User: My target is an HD domain-containing protein from Marinitoga, possibly just one domain of it.

Target: MVNIEEKIFEFLYTLELDITHDLGHIKRVTHNARIIAEKEGGNLSIVTYAALLHDIAKKDEVDGKIKDHALEGAQRAEDFLNRLNYKNASDVAFCIASHKLKKTNILEANILIDADRLDLLGHIGLARVLMNKKRKSIEEHIEYIEKKILLIPQNMNTETGKKIALEKIKIIIDFVNNIKKEIKNTYN

Starting 67-residue minibinder: DDDDDDDDMDAKLRLAERVLKSLKRGLKELERKARDDDDDDDREQIELYKKLIAYAEEKIKRYKAAR

Folding the sequences together gives this model.
């Protein structure tokens, strides 16, 4: 009997992954997705495999080789899972294809969306946001956090995802308040 | 087994058709919302919906051809 999860990890270890979307990120998103699924329902294997595979094309997108890692990743994941004779490969693919949407009518996709967004919160999430080189200054990072990151809890698709987000956002709110105070201490 | 393959293809087709219907409904709702506000996020979501609709339509086409 093939252990599909073991085969997925073997595959992931062969990939060159993006620095802010590395194996650690994938593992944390999978952990989040399983916690949410436990309370919200949904097919646990679909949720798990979608979370493990959701970013397999992300490096290629960041490098400019493809336009959309969700659609490319979905097709790659479906092909991979079909070779392993996993019956719900198409369900996994649609979850991955949908994971950049704000919401869907697919429970497992909404779990994945929430799980992925949770990795932008807490101490690790804050660190990941600040590592993003697209923003060139402290002020640009603060603006991004206020405009996008602080809205994550209210934009969650599941009750469980929202509850977790409300806890994890607290340190980010504190960070923003304190760094704004420090910015005022400057030579004029 | 060929019978299992036919059942799998029908299940894949039903899934893709449900997803497509849901995406088209979601796009209509988002386009109506975007008329009321000028939000860059809504414009990005509209483009993502359109790409995902095309992806689902291609899957349906392939599954029908494979029957």
């Amino acid at each position: 009997m093939v252990n599909i999860e073991e085969k997925i990890f073997e595959f992931l270890y062969t990939l060159e992954l993006d620095i802010t979307h590395d194996l650690g990120h994938i593992k944390r998103v999978t952990h989040n997705a399983r916690i949410i699924a436990e309370k919200e329902g949904g097919n646990l294997s679909i949720v798990t495999y979608a979370a493990l595979l959701h970013d397999i094309a992300k490096k290629d997108e960041v490098d400019g080789k493809i336009k959309d890692h969700a659609l490319e990743g979905a097709q790659r994941a479906e092909d991979f899972l079909n070779r392993l004779n996993y019956k719900n490969a198409s369900d996994v693919a649609f979850c991955i294809a949908s994971h950049k949407l704000k919401k869907t009518n697919i429970l497992e996709a909404n779990i994945l969306i929430d799980a992925d967004r949770l990795d932008l919160l807490g101490h690790i999430g804050l660190a990941r946001v600040l590592m993003n080189k697209k923003r060139k200054s402290i002020e640009e990072h603060i603006e991004y956090i206020e405009k996008k990151i602080l809205l994550i809890p209210q934009n969650m698709n599941t009750e469980t995802g929202k509850k977790i987000a409300l806890e994890k956002i607290k340190i980010i709110i504190d960070f923003v308040n304190n760094i704004k105070k420090e910015i005022k201490n400057t030579y004029n | 087994d060929d019978d299992d393959d036919d059942d799998d293809m029908d299940a894949k087709l039903r899934l893709a058709e449900r997803v497509l219907k849901s995406l088209k409904r979601g796009l209509k709702e988002l386009e109506r919302k975007a008329r009321d506000d000028d939000d860059d996020d809504d414009r990005e979501q509209i483009e993502l919906y359109k790409k995902l609709i095309a992806y689902a339509e291609e899957k349906i086409k392939r599954y029908k051809a494979a029957r």

Where does the binder sit?

Advisor: Its two helices cover a patch around the target's Leu71, Phe94, Ala97 and Leu101, bordered by polar and charged residues. All structures and binding effects here are computed; no binder has been made or tested.

User: In the first trial, the binder's Leu48 touches the target's Lys100, Leu52 touches Ala97, Ser98 and Leu101, and Tyr55 touches Leu71, Phe94 and Ala97. Does Leu48Tyr+Leu52Phe+Tyr55Phe leave binding intact?

Advisor: Yes, and predicted binding improves, making this the current lead. Tyr48 adds the target's Asp68, Leu71 and Leu101, plus a hydrogen bond to Ala97's backbone. Phe52 adds Leu71 and Phe94, while Phe55 keeps only Leu71. The new rings probably cover the patch more fully.

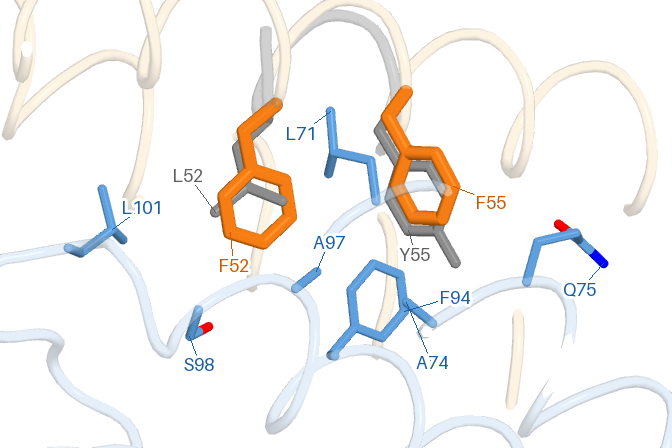
Leu52Phe+Tyr55Phe near Leu71, Phe94 and Ala97, with old side chains gray, new ones orange and target residues blue. Dashes in these pictures mark polar contacts in a single prediction; some don't hold up in repeat predictions, and the text doesn't count them.

User: The binder's Gln45 hydrogen-bonds to the backbone of Lys100 and Lys102, Phe55 meets Leu71, and Lys59 bonds with Gln75 and Glu78. Gln45Leu+Phe55Met+Lys59Leu: gain, loss or wash?

Advisor: A large predicted loss, with no reliable placement on the target. Leucine side chains cannot make those polar bonds, which may explain it.

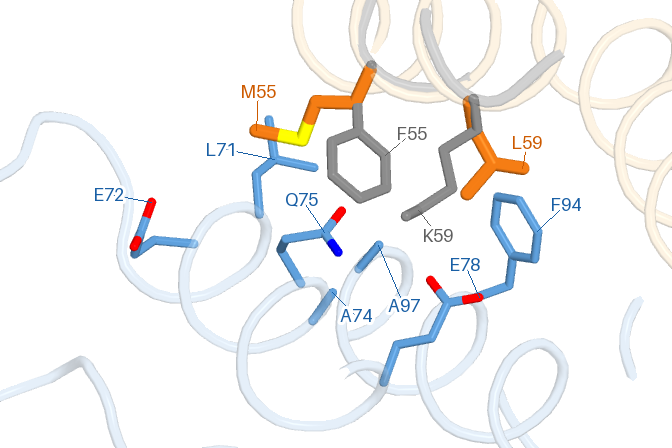
Phe55Met+Lys59Leu overlaid on the earlier pose, near Leu71, Gln75 and Glu78.

User: Could Asp42Gln+Phe52Lys+Tyr63Lys weaken the interaction? Asp42 pairs with the target's Lys102, Phe52 covers the central patch, and Tyr63 hydrogen-bonds to Glu78 and Ser90.

Advisor: Yes, it is expected to weaken sharply, leaving the pose uncertain. Burying lysine's charge against a nonpolar surface is one plausible cost.

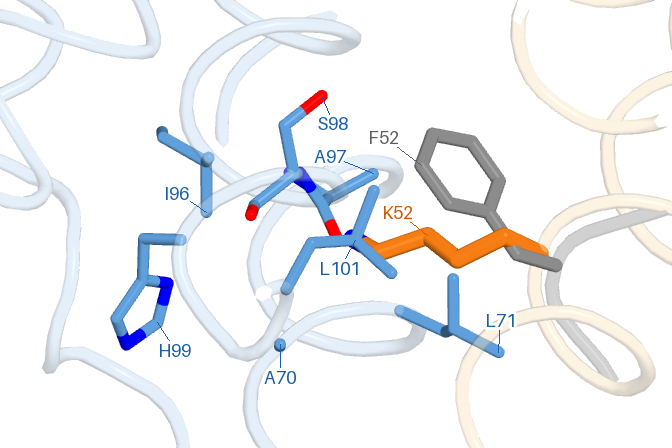
Phe52Lys overlaid on the earlier pose, near Leu71, Ala97 and Leu101.

User: The binder's Leu15 touches Ser90, Asp91 and Phe94, Ser22 bonds to Asn105, and Tyr48 spans Asp68 to Leu101. Does binding survive Leu15Glu+Ser22Asp+Tyr48Trp?

Advisor: No, modelled binding falls steeply. Glu15 has no stable contact, Asp22 merely touches Asn105, and Trp48 keeps only Lys100. The target's Asp91 may repel glutamate, and tryptophan may fit poorly.

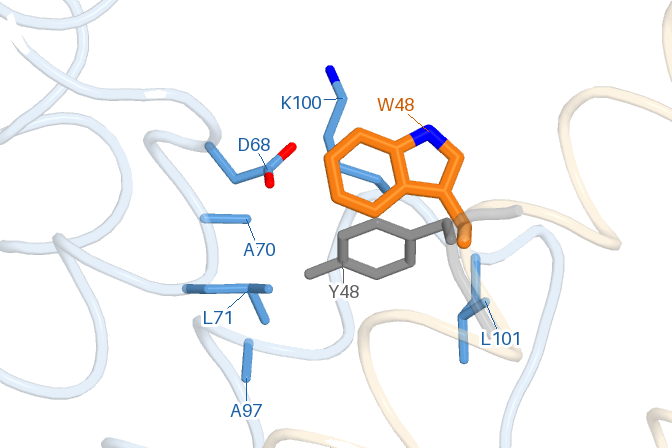
Tyr48Trp near Asp68, Ala97 and Lys100.

User: Gain, loss or wash for Asp41His+Tyr48Gln+Lys59Ile? Asp41 pairs with the target's Lys148, Tyr48 bonds to Ala97, and Lys59 pairs with Glu78.

Advisor: A heavy computed loss, with no dependable pose. Giving up two salt bridges and a ring together is probably too much.

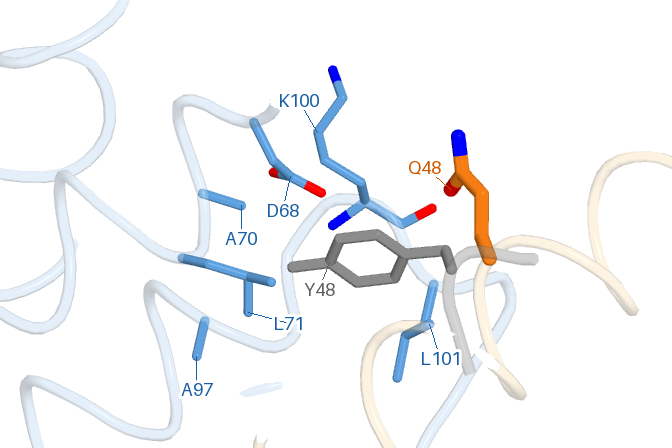
Tyr48Gln near Leu71, Ala97 and Lys100.

User: The binder's Leu15 and Val19 rest on Phe94, and Asp42 pairs with Lys102. Could Leu15Phe+Val19Pro+Asp42Phe weaken things?

Advisor: Yes, severely, in the prediction, and no convincing complex emerges. Proline may disrupt the first helix, though its effect isn't isolated.

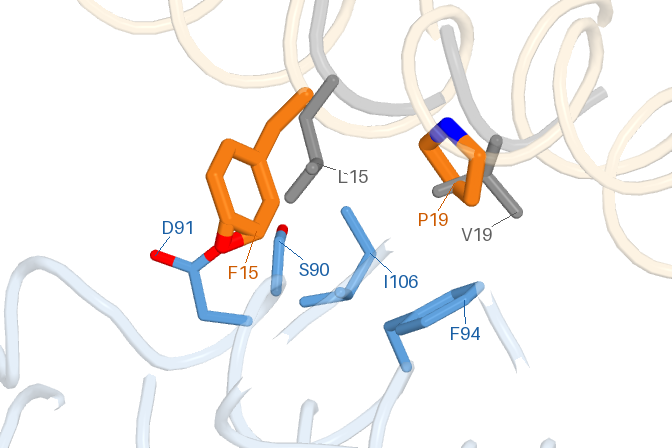
Leu15Phe+Val19Pro near Asp91, Phe94 and Ile106.

User: Does Asp2Glu+Glu17Gln+Phe52Leu preserve binding? Asp2 and Glu17 make no lasting target contact, while Phe52 sits centrally.

Advisor: Yes, predicted binding is essentially untouched, so the current lead stays. Glu2 and Gln17 remain unengaged. Leu52 loses the target's Leu71 and Phe94 but keeps Ala97, Ser98 and Leu101, which apparently suffices.

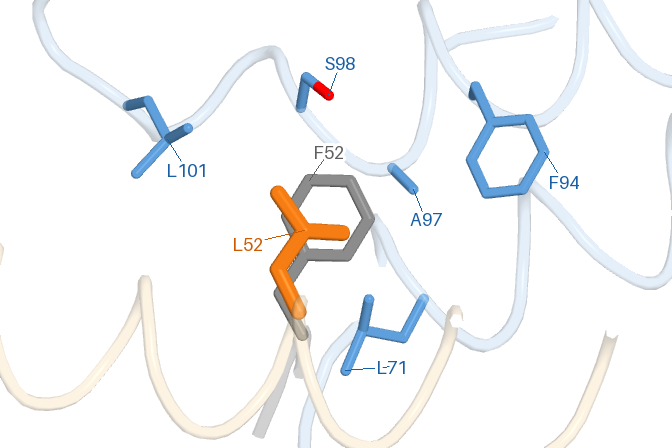
Phe52Leu near Ala97, Ser98 and Leu101.

User: The binder's Lys51 grazes Leu71, Phe52 covers the patch, and Tyr63 bonds to Glu78 and Ser90. Lys51Trp+Phe52Met+Tyr63Arg: gain, loss or wash?

Advisor: A major predicted loss, without a trustworthy pose. Crowding by tryptophan or the removal of two rings could be responsible.

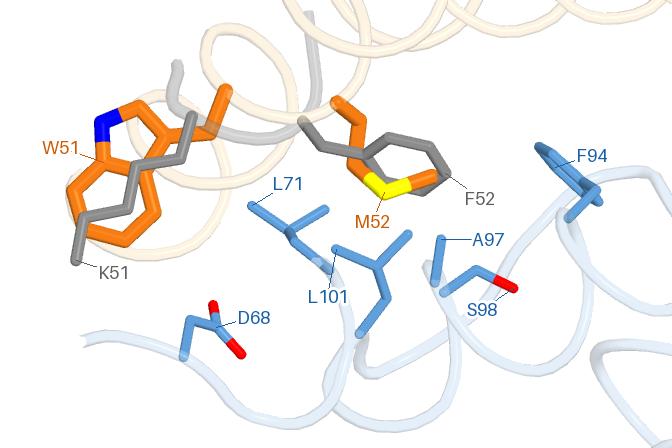
Lys51Trp+Phe52Met near Asp68, Leu71 and Phe94.

User: Might Val19Met+Asp41Glu+Tyr48Phe weaken binding? Val19 touches the target's Phe94, Asp41 pairs with Lys148, and Tyr48 bonds to Ala97.

Advisor: Yes, it likely weakens it greatly. Met19 adds the target's Ile106 and Glu41 adds a salt bridge to Lys102, but Phe48 retains only Lys100. This suggests that tyrosine's hydroxyl holds the ring in place.

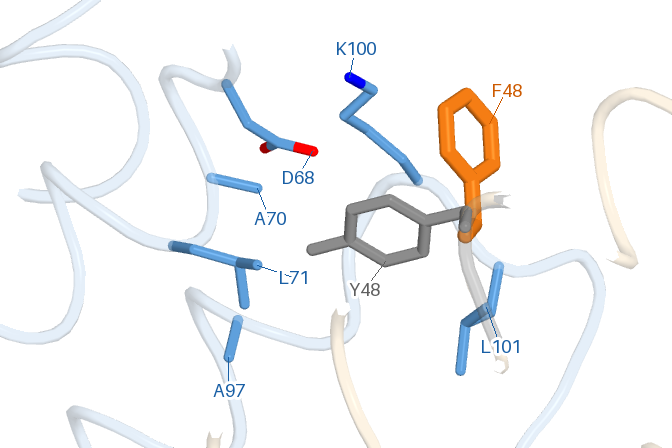
Tyr48Phe near Leu71, Ala97 and Lys100.

User: The binder's Val19 meets Phe94, Ser22 bonds to Asn105, and Gln45 grips the backbone of Lys100 and Lys102. Does Val19Asp+Ser22Leu+Gln45Val leave binding intact?

Advisor: No, computed binding is badly impaired. Asp19 puts a charge against Phe94, Leu22 touches Asn105 without bonding, and Val45 only brushes the lysines. The binder's Leu15 also disengages. Lost hydrogen bonds and the misplaced charge probably both contribute.

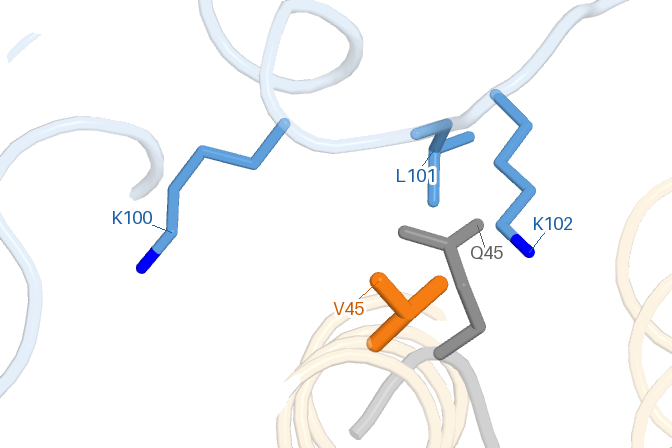
Gln45Val near Lys100, Leu101 and Lys102.

User: Gain, loss or wash for Ala16Tyr+Asp41Tyr+Lys59Tyr? Ala16 touches the target's Phe94, while Asp41 and Lys59 pair with Lys148 and Glu78.

Advisor: A large modelled loss. Tyr16 hydrogen-bonds to Ser90 and Asp91, and Tyr59 to Glu78, but Tyr41 merely touches Lys148. Both original salt bridges go, and the binder's Leu15 loses its contacts, perhaps displaced by Tyr16.

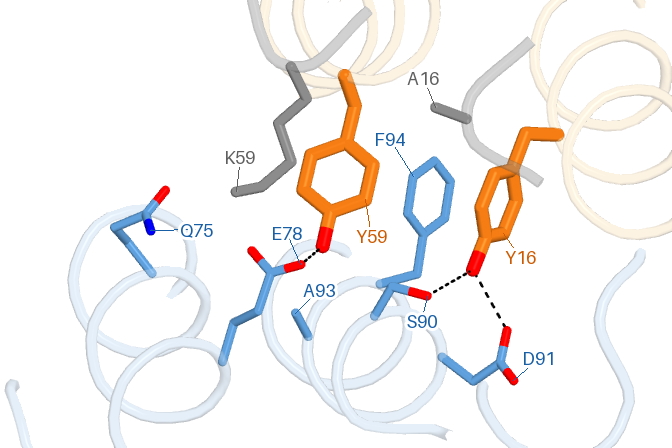
Ala16Tyr+Lys59Tyr near Glu78, Asp91 and Phe94.

User: The binder's Asp41 pairs with Lys148, and Phe52 and Phe55 share Leu71. Could Asp41Glu+Phe52Ile+Phe55Met weaken the interaction?

Advisor: Yes, a steep drop is predicted. The binder shifts: Glu41 switches to Lys102, Ile52 keeps only Leu71, and Met55 moves to Lys67 and Asp68. Isoleucine branches closer to the backbone than leucine does, and may fit this spot less well.

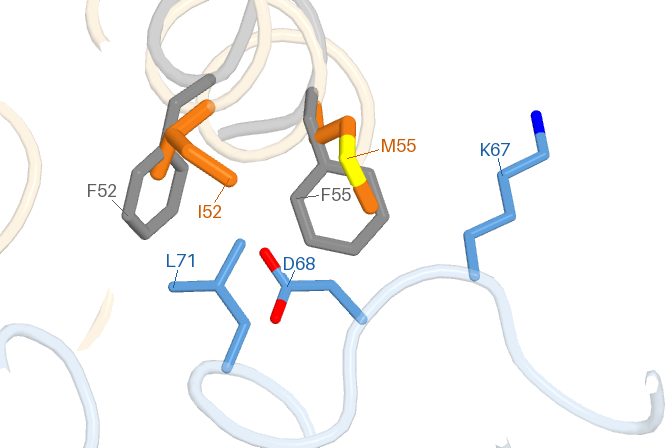
Phe52Ile+Phe55Met near Lys67, Asp68 and Leu71, with the old binder overlaid on the new pose.

User: Does binding hold with Lys12Gln+Ser22Arg+Phe55Trp? Lys12 skims the target's Asn82 and Ser90, Ser22 bonds to Asn105, and Phe55 touches Leu71.

Advisor: Yes, it is expected to stay about level, so the current lead stands. Gln12 hydrogen-bonds to Ser90, Arg22 touches Asn105 without bonding, and Trp55 adds Ala74, Phe94 and Ala97. There seems to be room for a bigger ring, without clear benefit.

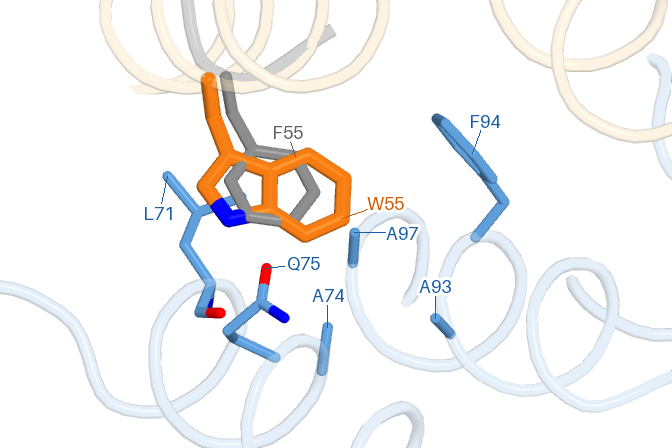
Phe55Trp near Leu71, Ala74 and Phe94.

User: The binder's Asp8 has no regular partner, Lys12 skims Asn82 and Ser90, and Ser22 bonds to Asn105. Asp8Ile+Lys12Ser+Ser22Asp: gain, loss or wash?

Advisor: A predicted gain, and this becomes the current lead. Ile8 rests against the target's Lys87, Ser12 hydrogen-bonds to Ser90, and Asp22 both bonds with and packs against Asn105. Together they may secure the first helix, although the binder's Tyr63 loses its Ser90 bond. Ser22Asp also appeared in a much poorer variant, so its own contribution is unclear.

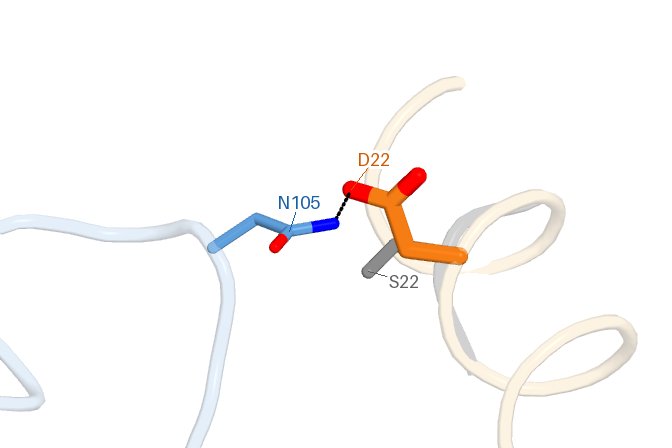
Ser22Asp beside Asn105.

User: Could Asp2Glu+Lys51Arg+Lys61Ala weaken binding? Of the old residues, only Lys51 reaches the target, grazing Leu71.

Advisor: Unlikely; it should stay similar, and the current lead remains. Glu2 and Ala61 stay unengaged. Arg51 forms a salt bridge with the target's Asp68 but approaches the positive Lys67, possibly cancelling the benefit.

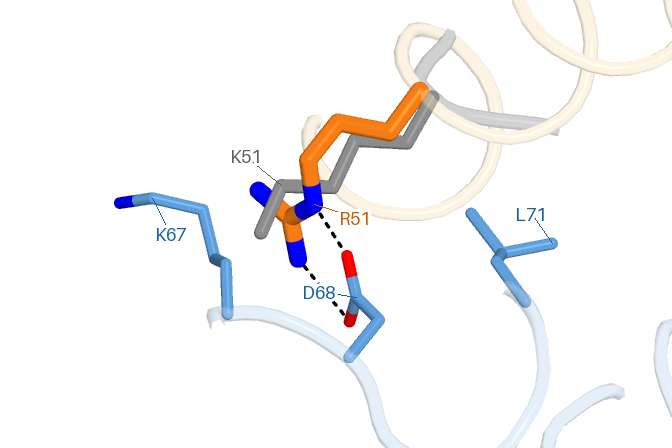
Lys51Arg near Lys67, Asp68 and Leu71.

User: The binder's Ser12 bonds to Ser90, Tyr48 bonds to Ala97, and Tyr49 touches Leu101. Does Ser12Gln+Tyr48Lys+Tyr49Asn leave binding intact?

Advisor: No, predicted binding suffers greatly. Gln12 keeps the Ser90 bond, but Lys48 touches only Lys100 and Asn49 hardly reaches Leu101. Losing both rings probably uncovers the patch.

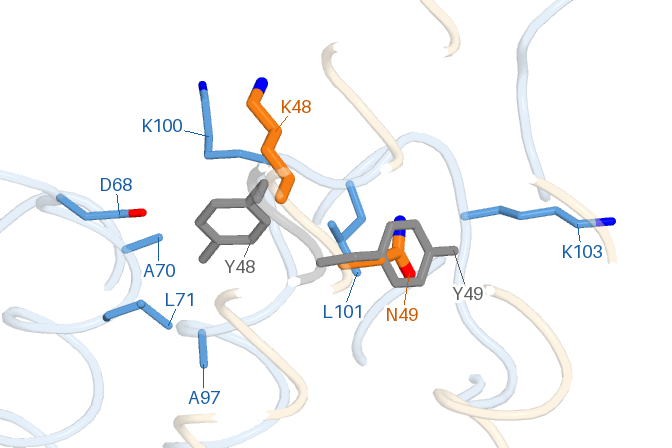
Tyr48Lys+Tyr49Asn near Ala97, Lys100 and Leu101.

User: Which design comes out best overall?

Advisor: The one carrying Asp8Ile+Lys12Ser+Ser22Asp+Leu48Tyr+Leu52Phe+Tyr55Phe, which has a confidently modelled interface and is predicted to bind better than the start.

Final design: DDDDDDDIMDASLRLAERVLKDLKRGLKELERKARDDDDDDDREQIEYYKKFIAFAEEKIKRYKAAR

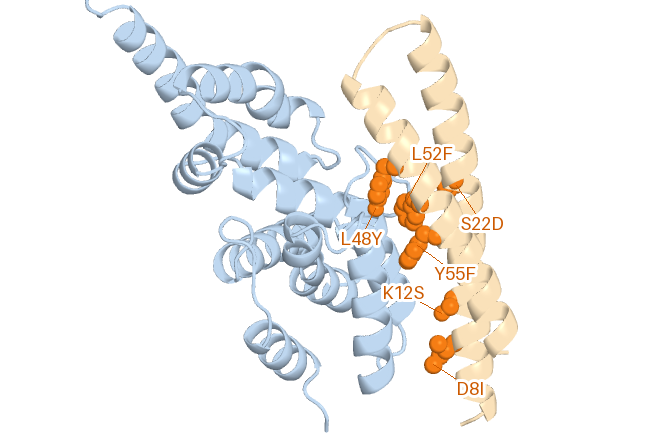
The final complex, with the target pale blue, the binder pale orange and changed side chains as orange spheres.

User: What does this target want from a binder?

Advisor: The predictions favor nonpolar cover over the target's Leu71, Phe94, Ala97 and Leu101. On the binder, that means tyrosine at 48, which also bonds to Ala97's backbone, phenylalanine or leucine at 52, and phenylalanine or tryptophan at 55, supported by Leu15, Ala16, Val19 and Tyr49.

Around the rim, they favor complementary partners: the binder's Asp41 and Asp42 for the target's Lys148 and Lys102, Gln45 for the loop backbone, and Lys59 and Tyr63 for Glu78. Ile8, Ser12 and Asp22 help as a group.

They argue against replacing Tyr48, putting charges on the nonpolar patch, placing proline within a helix, or trading rim bonds for greasy side chains. Since every trial combines changes, these preferences for individual positions remain inferences.